# Mutating a minibinder against a Rhodobacterales transcriptional activator

The target was a transcriptional activator from Rhodobacterales, or possibly one domain of it.

Target sequence: MVNVPSVRDLLSAVAAHSDWHFAIGVRIRFANPTLLYQTYPQEWVNLYAEKAMIFVDPTVRWGLEHPGICRWSELRDMDEQGVMEKAAEYGLRYGLVVSVGEASARTLGFFCRNDRELDDAEAQFALEHVQRLHDLTDGIAKSSEAQLAELRNLGATLRH

Starting binder sequence: MKLSEKQLEWLRKAKEEIKEAAEKRGIPGAEEFIEELEEIIEEAENGEIDEAIYSAIHQFHDYLVEKNQ

Every structure and binding outcome here came from computational prediction, not measurement.

## Design 1: P28Y

As a variant of the starting sequence, P28Y was predicted to be about as effective a binder. In a binder loop, Pro28 rested against target Arg61. Tyrosine kept that contact, formed a backbone hydrogen bond to Arg61 and reached target Met78. The extra contacts brought no evident benefit, so the starting sequence remained the parent sequence, the best design so far.

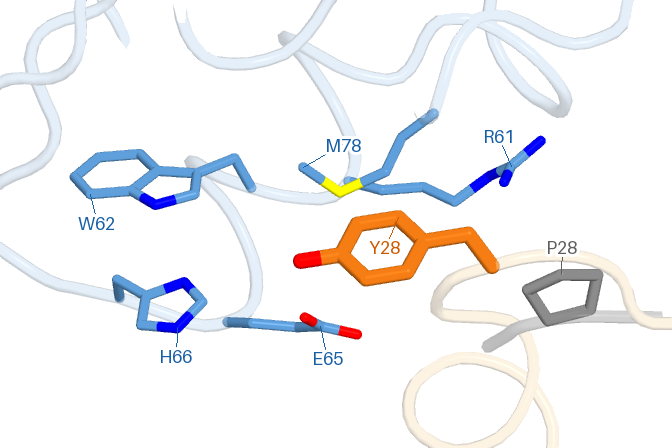
P28Y near target Arg61 and Met78, with the old side chain gray, the new one orange and target residues blue. In every panel, a dashed line is a polar contact in that particular model; the text follows the consensus of the predictions, so the two can differ.

## Design 2: F60V/Y63W

The predicted grip of the F60V/Y63W variant loosened. On binder helix 3, Phe60 had met target Phe30 and Phe55, while Tyr63 lay against target Ala52, Phe55 and Val56. The variant could not be placed reliably. Losing one ring or enlarging the other may have spoiled the fit to this nonpolar surface.

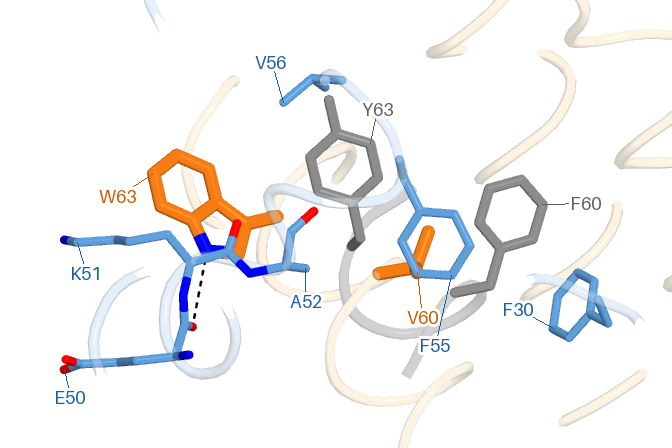
F60V/Y63W near target Phe30, Ala52, Phe55 and Val56.

## Design 3: A56Q

With A56Q, predicted binding suffered. Binder Ala56, on helix 3, had grazed target Phe30, Asn32 and Phe55. The variant's position was uncertain, but a longer, polar side chain plausibly fitted poorly so near two aromatic rings.

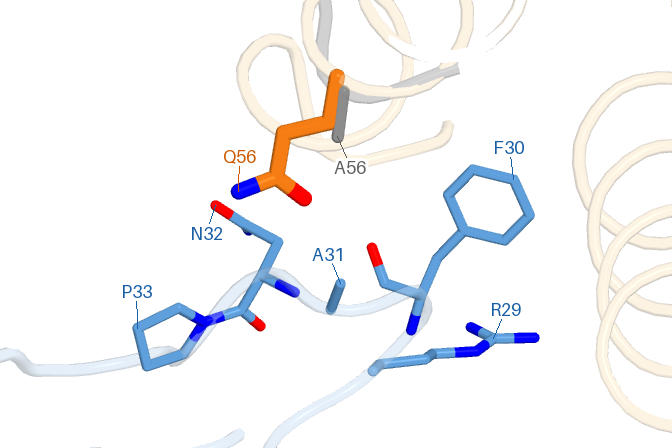
A56Q overlaid on the earlier pose, near target Phe30 and Asn32.

## Design 4: Q59Y/E66T

Q59Y/E66T yielded a binder expected to grip less firmly than the parent sequence. On binder helix 3, Gln59 had only brushed target Phe55, and Glu66 had no consistent partner. These sparse contacts did not explain the loss, and no dependable model of the new complex emerged.

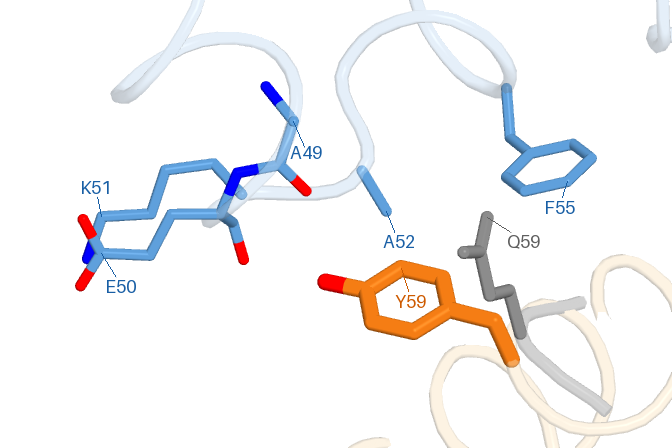
Q59Y overlaid on the earlier pose, near target Ala52 and Phe55.

## Design 5: Y63V

Compared with the parent sequence, the binder carrying Y63V showed a loss of predicted affinity. Binder Tyr63 had spanned target Ala52, Phe55 and Val56. Valine is nonpolar but was probably too short to cover that patch, although its placement was unresolved.

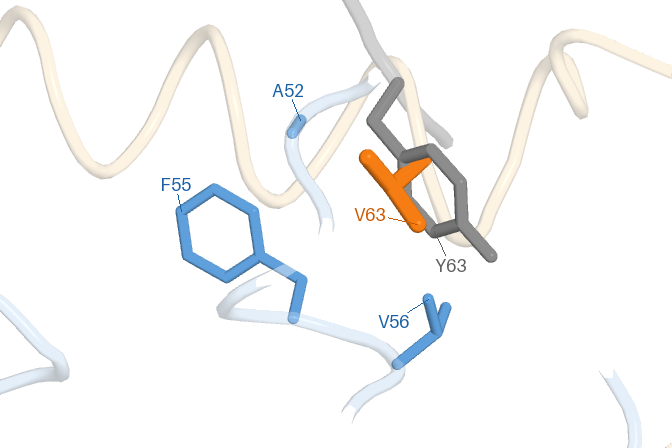
Y63V near target Ala52, Phe55 and Val56.

## Design 6: F60Y

Carrying F60Y, the binder was predicted to attach more firmly. Tyrosine lay against target Phe30 and Phe55, just as phenylalanine had. The aromatic packing survived, but the contacts did not reveal why an added hydroxyl helped. F60Y was carried forward into the parent sequence.

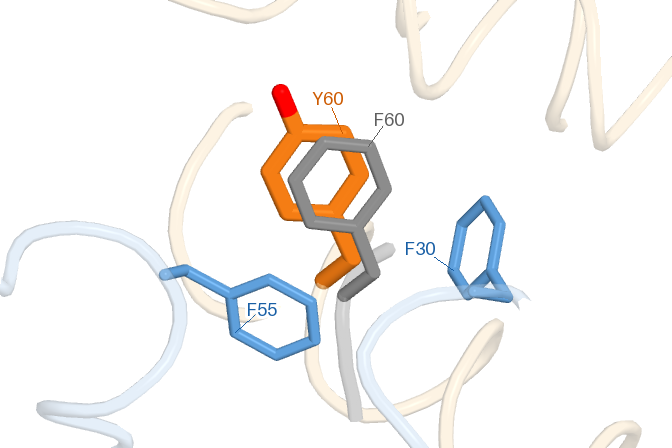
F60Y near target Phe30 and Phe55.

## Design 7: F33Y

As a variant of the new parent sequence, F33Y was a far weaker binder in the predictions. Phe33, on binder helix 2, had contacted target Phe30, Ala31, Phe55 and Leu64, and the variant had no trustworthy placement. A hydroxyl can be costly to accommodate among nonpolar groups, depending on the surrounding residues, and perhaps it was in this sequence.

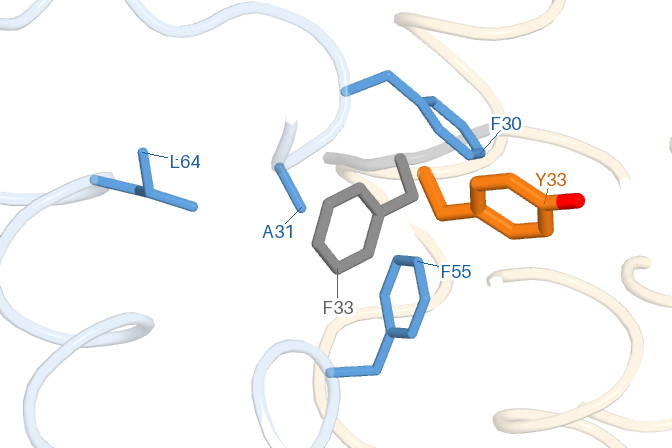
F33Y overlaid on the earlier pose, near target Phe30, Ala31, Phe55 and Leu64.

## Design 8: G29W

The modelled grip of the G29W variant loosened sharply. Gly29, in a binder loop, had made glancing contact with target Arg61 and Glu65. The new arrangement was uncertain: tryptophan may have lacked room, or the loop may have needed glycine's backbone freedom.

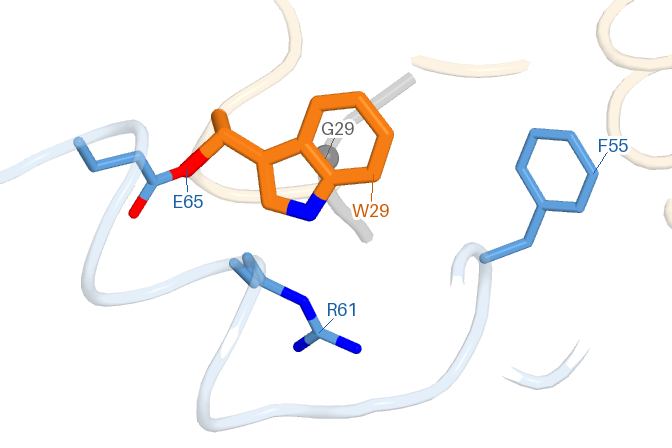
G29W near target Arg61 and Glu65.

## Design 9: L37N/E43M

With L37N/E43M, computed binding suffered greatly. On binder helix 2, Leu37 had skimmed target Phe30, and Glu43 had formed a salt bridge with target Arg29. The variant could not be positioned with confidence. Either placing a polar amide near the ring or removing the charge opposite the arginine could have been responsible.

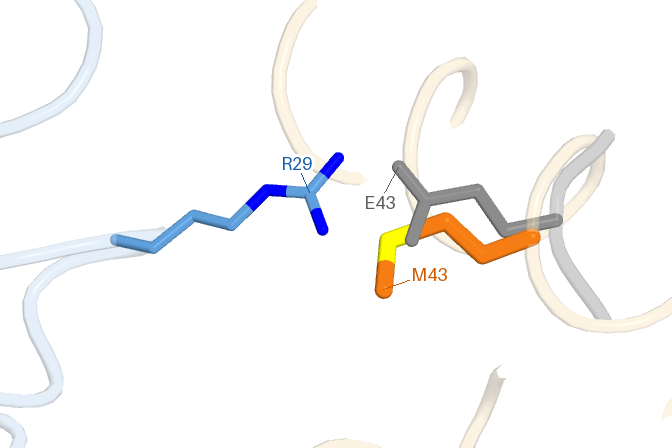
E43M overlaid on the earlier pose, near target Arg29.

## Design 10: E36S/I40L

E36S/I40L yielded a binder predicted to hold the target less firmly. Glu36, on binder helix 2, had both leaned on target Phe30 and hydrogen-bonded to its backbone, whereas the shorter serine scarcely reached it. Binder Leu40 kept isoleucine's contact with Phe30 and added target Arg29. The lost hydrogen bond was a plausible cause, although neither mutation was tried alone.

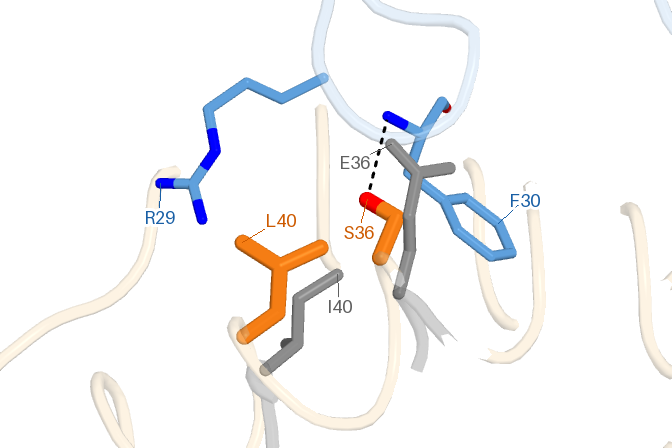
E36S/I40L near target Arg29 and Phe30.

## Design 11: L37M/Y63F

Compared with the parent sequence, the binder carrying L37M/Y63F showed a gain in predicted affinity. Binder Met37 settled against target Phe30, which leucine had only grazed. Binder Tyr63 had engaged just target Val56 in this parent sequence, while Phe63 covered Ala52, Phe55 and Val56. Better nonpolar packing at either site could have accounted for the gain, and both mutations were carried forward.

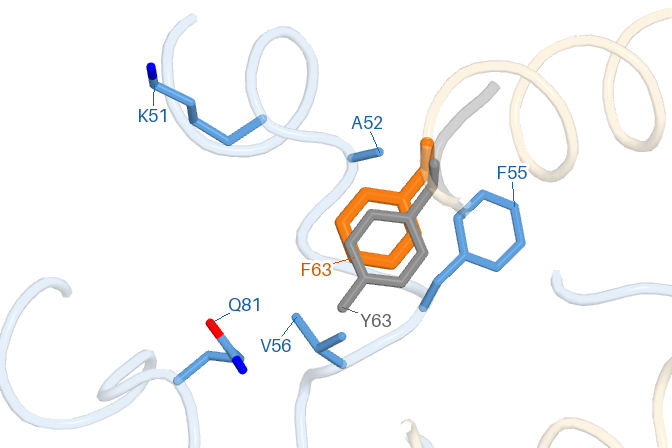
Y63F near target Ala52, Phe55 and Val56.

## Design 12: F63W

Carrying F63W, the binder was expected to attach less firmly. Tryptophan retained phenylalanine's contacts with target Phe55 and Val56 but lost Ala52. The larger ring system apparently matched the shape of this patch less well.

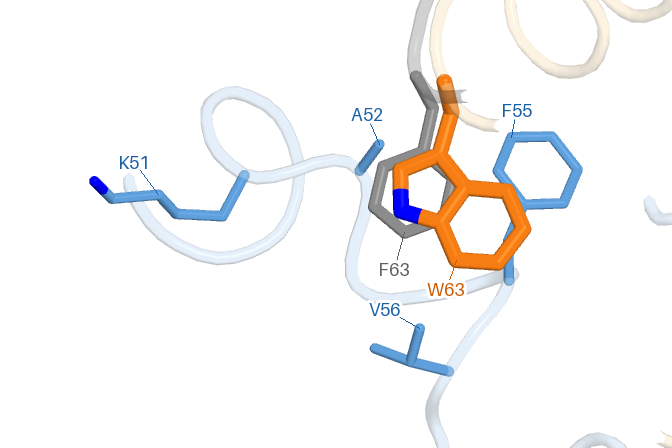
F63W near target Ala52, Phe55 and Val56.

## Design 13: Q59V/F63M

As a variant of the parent sequence, Q59V/F63M was predicted to be a much weaker binder. Binder Gln59 by now rested against target Phe55, beside the patch covered by binder Phe63. The new contacts could not be established. Methionine gave up a flat ring, and the β-branched valine is less favorable in helices than glutamine, so either might have hurt.

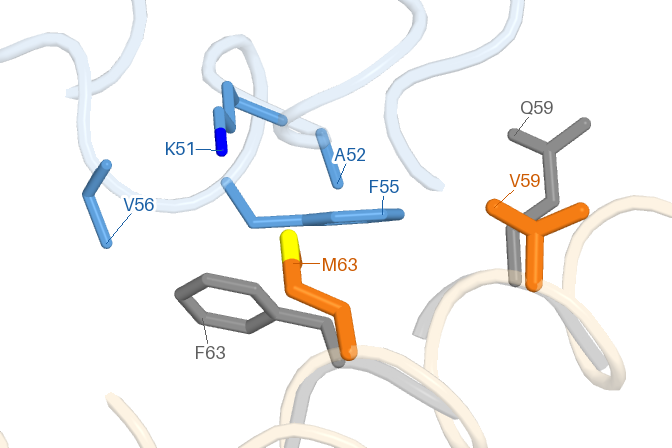
Q59V/F63M overlaid on the earlier pose, near target Ala52, Phe55 and Val56.

## Design 14: I57F

The computed grip of the I57F variant loosened greatly. Ile57, on binder helix 3, was among several side chains surrounding target Phe30. No reliable complex emerged, but a bulky ring may have disturbed that closely fitted group.

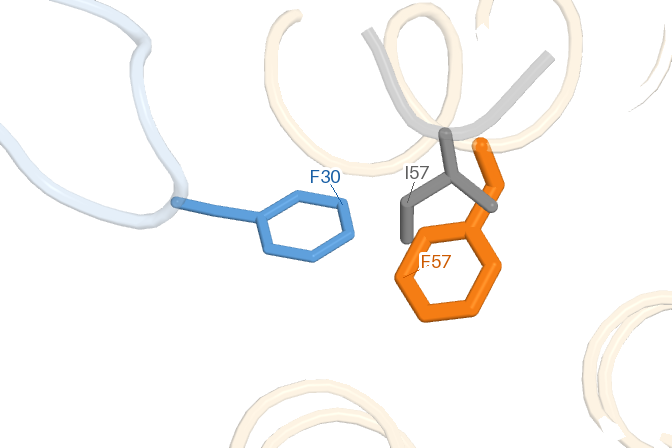
I57F near target Phe30.

## Design 15: F33Y/E39D

With F33Y/E39D, predicted binding suffered. Binder Tyr33 met target Phe30, Ala31 and Phe55, as phenylalanine had. On the same helix, Asp39 remained as marginal a neighbor of target Arg29 as glutamate had been. These unchanged contacts left the loss unexplained.

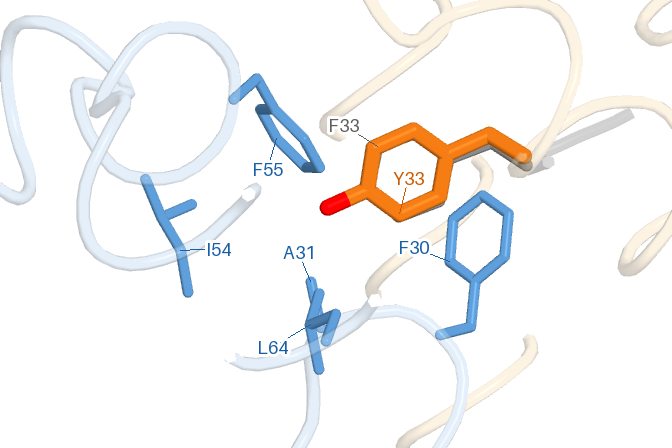
F33Y near target Phe30, Ala31 and Phe55.

## Design 16: E32D/F33Y

E32D/F33Y yielded a binder predicted to grip more firmly than the parent sequence, and both mutations were carried forward. Binder Tyr33 again kept the contacts with target Phe30, Ala31 and Phe55. Beside it on helix 2, Asp32 still sat near the similarly charged target Glu65.

The shorter acid may have eased repulsion, but the contacts did not show this, and E32D was never tried alone. F33Y had appeared in two designs predicted to be weaker, so either its effect depended on its neighbors or E32D outweighed its cost.

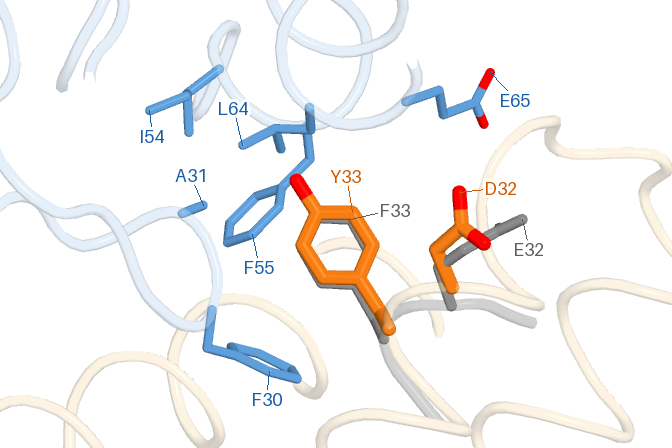
E32D/F33Y near target Phe30, Ala31, Phe55 and Glu65.

## Design 17: I57F/Y60F

Compared with the new parent sequence, the binder carrying I57F/Y60F showed a large loss of predicted affinity. Both binder positions still contacted target Phe30, position 60 still met target Phe55, and binder Ala56 gained contact with Phe30. The contacts did not explain the loss, but it agreed with the earlier single mutations, which favored isoleucine at 57 and tyrosine at 60.

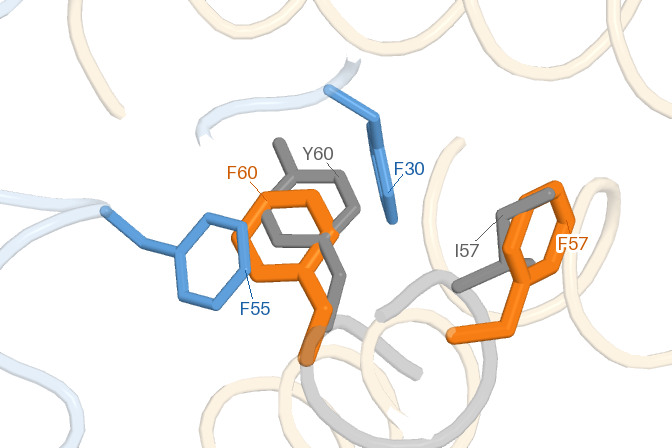
I57F/Y60F near target Phe30 and Phe55.

## Design 18: E36L/I40L

Carrying E36L/I40L, the binder was predicted to attach far less firmly. Binder Glu36 and Ile40 had both flanked target Phe30, and the variant's placement was unclear. A leucine side chain could not replace glutamate's hydrogen bond to the target backbone. However, both designs that removed Glu36 also carried I40L, so the two effects could not be separated.

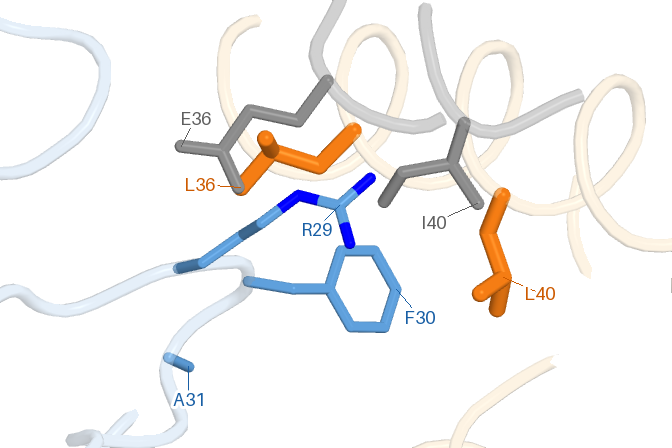
E36L/I40L near target Arg29, Phe30 and Ala31.

## Design 19: Y33F/Y60F

As a variant of the parent sequence, Y33F/Y60F was computed to be a far weaker binder. Both binder rings still met target Phe30 and Phe55, and position 33 retained target Ala31, so the contacts offered no explanation. The result fitted the earlier benefit of Tyr60 without establishing a separate contribution from Tyr33.

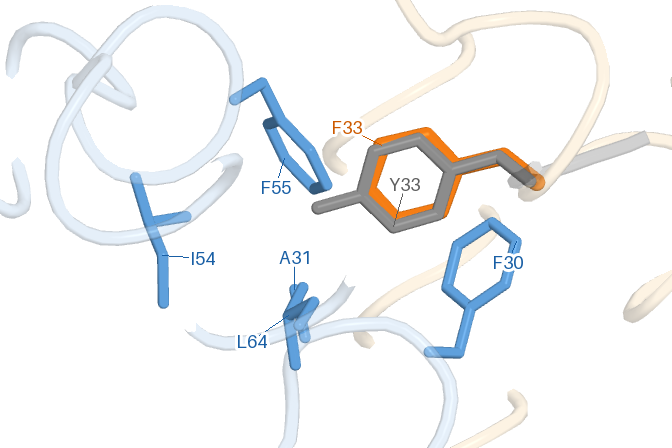
Y33F near target Phe30, Ala31 and Phe55.

## The final sequence: E32D/F33Y/L37M/F60Y/Y63F

Design 16 was the best overall. Its interface was modelled with confidence, and it was predicted to bind far better than the starting sequence.

Final binder sequence: MKLSEKQLEWLRKAKEEIKEAAEKRGIPGAEDYIEEMEEIIEEAENGEIDEAIYSAIHQYHDFLVEKNQ

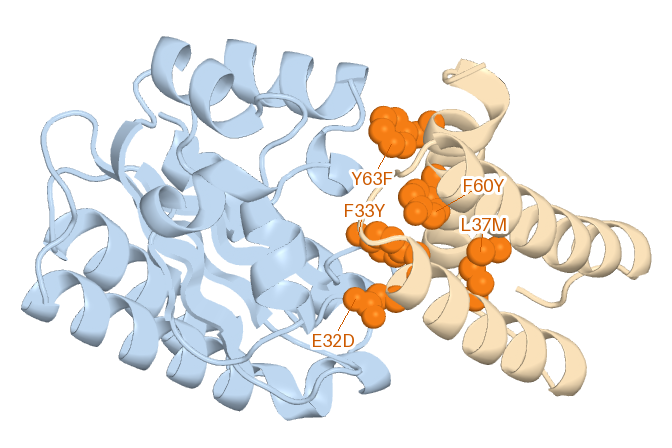
The final complex, with the target pale blue, the binder pale orange and the side chains that differ from the start as orange spheres.

## What this target wants from a binder

The predictions favored closely fitted, largely nonpolar packing around target Phe30 and Phe55. Aromatic rings at binder positions 33 and 60 bridged the two. Tyrosine was preferred at 60, while at 33 it featured in an improvement only alongside Asp32. Binder Met37, Ile40 and Ile57 surrounded Phe30, and binder Phe63, introduced together with Met37, covered target Ala52, Phe55 and Val56.

Around this core, the favored binder kept Glu36 for a hydrogen bond to the backbone of target Phe30 and Glu43 for a salt bridge with target Arg29. Its Ile53 lay against target Arg29 and Asn32, and its Pro28 against target Arg61.

The predictions disfavored extra bulk at binder Gly29, Ala56 and Ile57, and either valine or tryptophan at 63. Designs that replaced Glu36 or Glu43 also fared worse, although each carried a second mutation. Overall, side-chain fit appeared to matter more than greater size or additional contacts.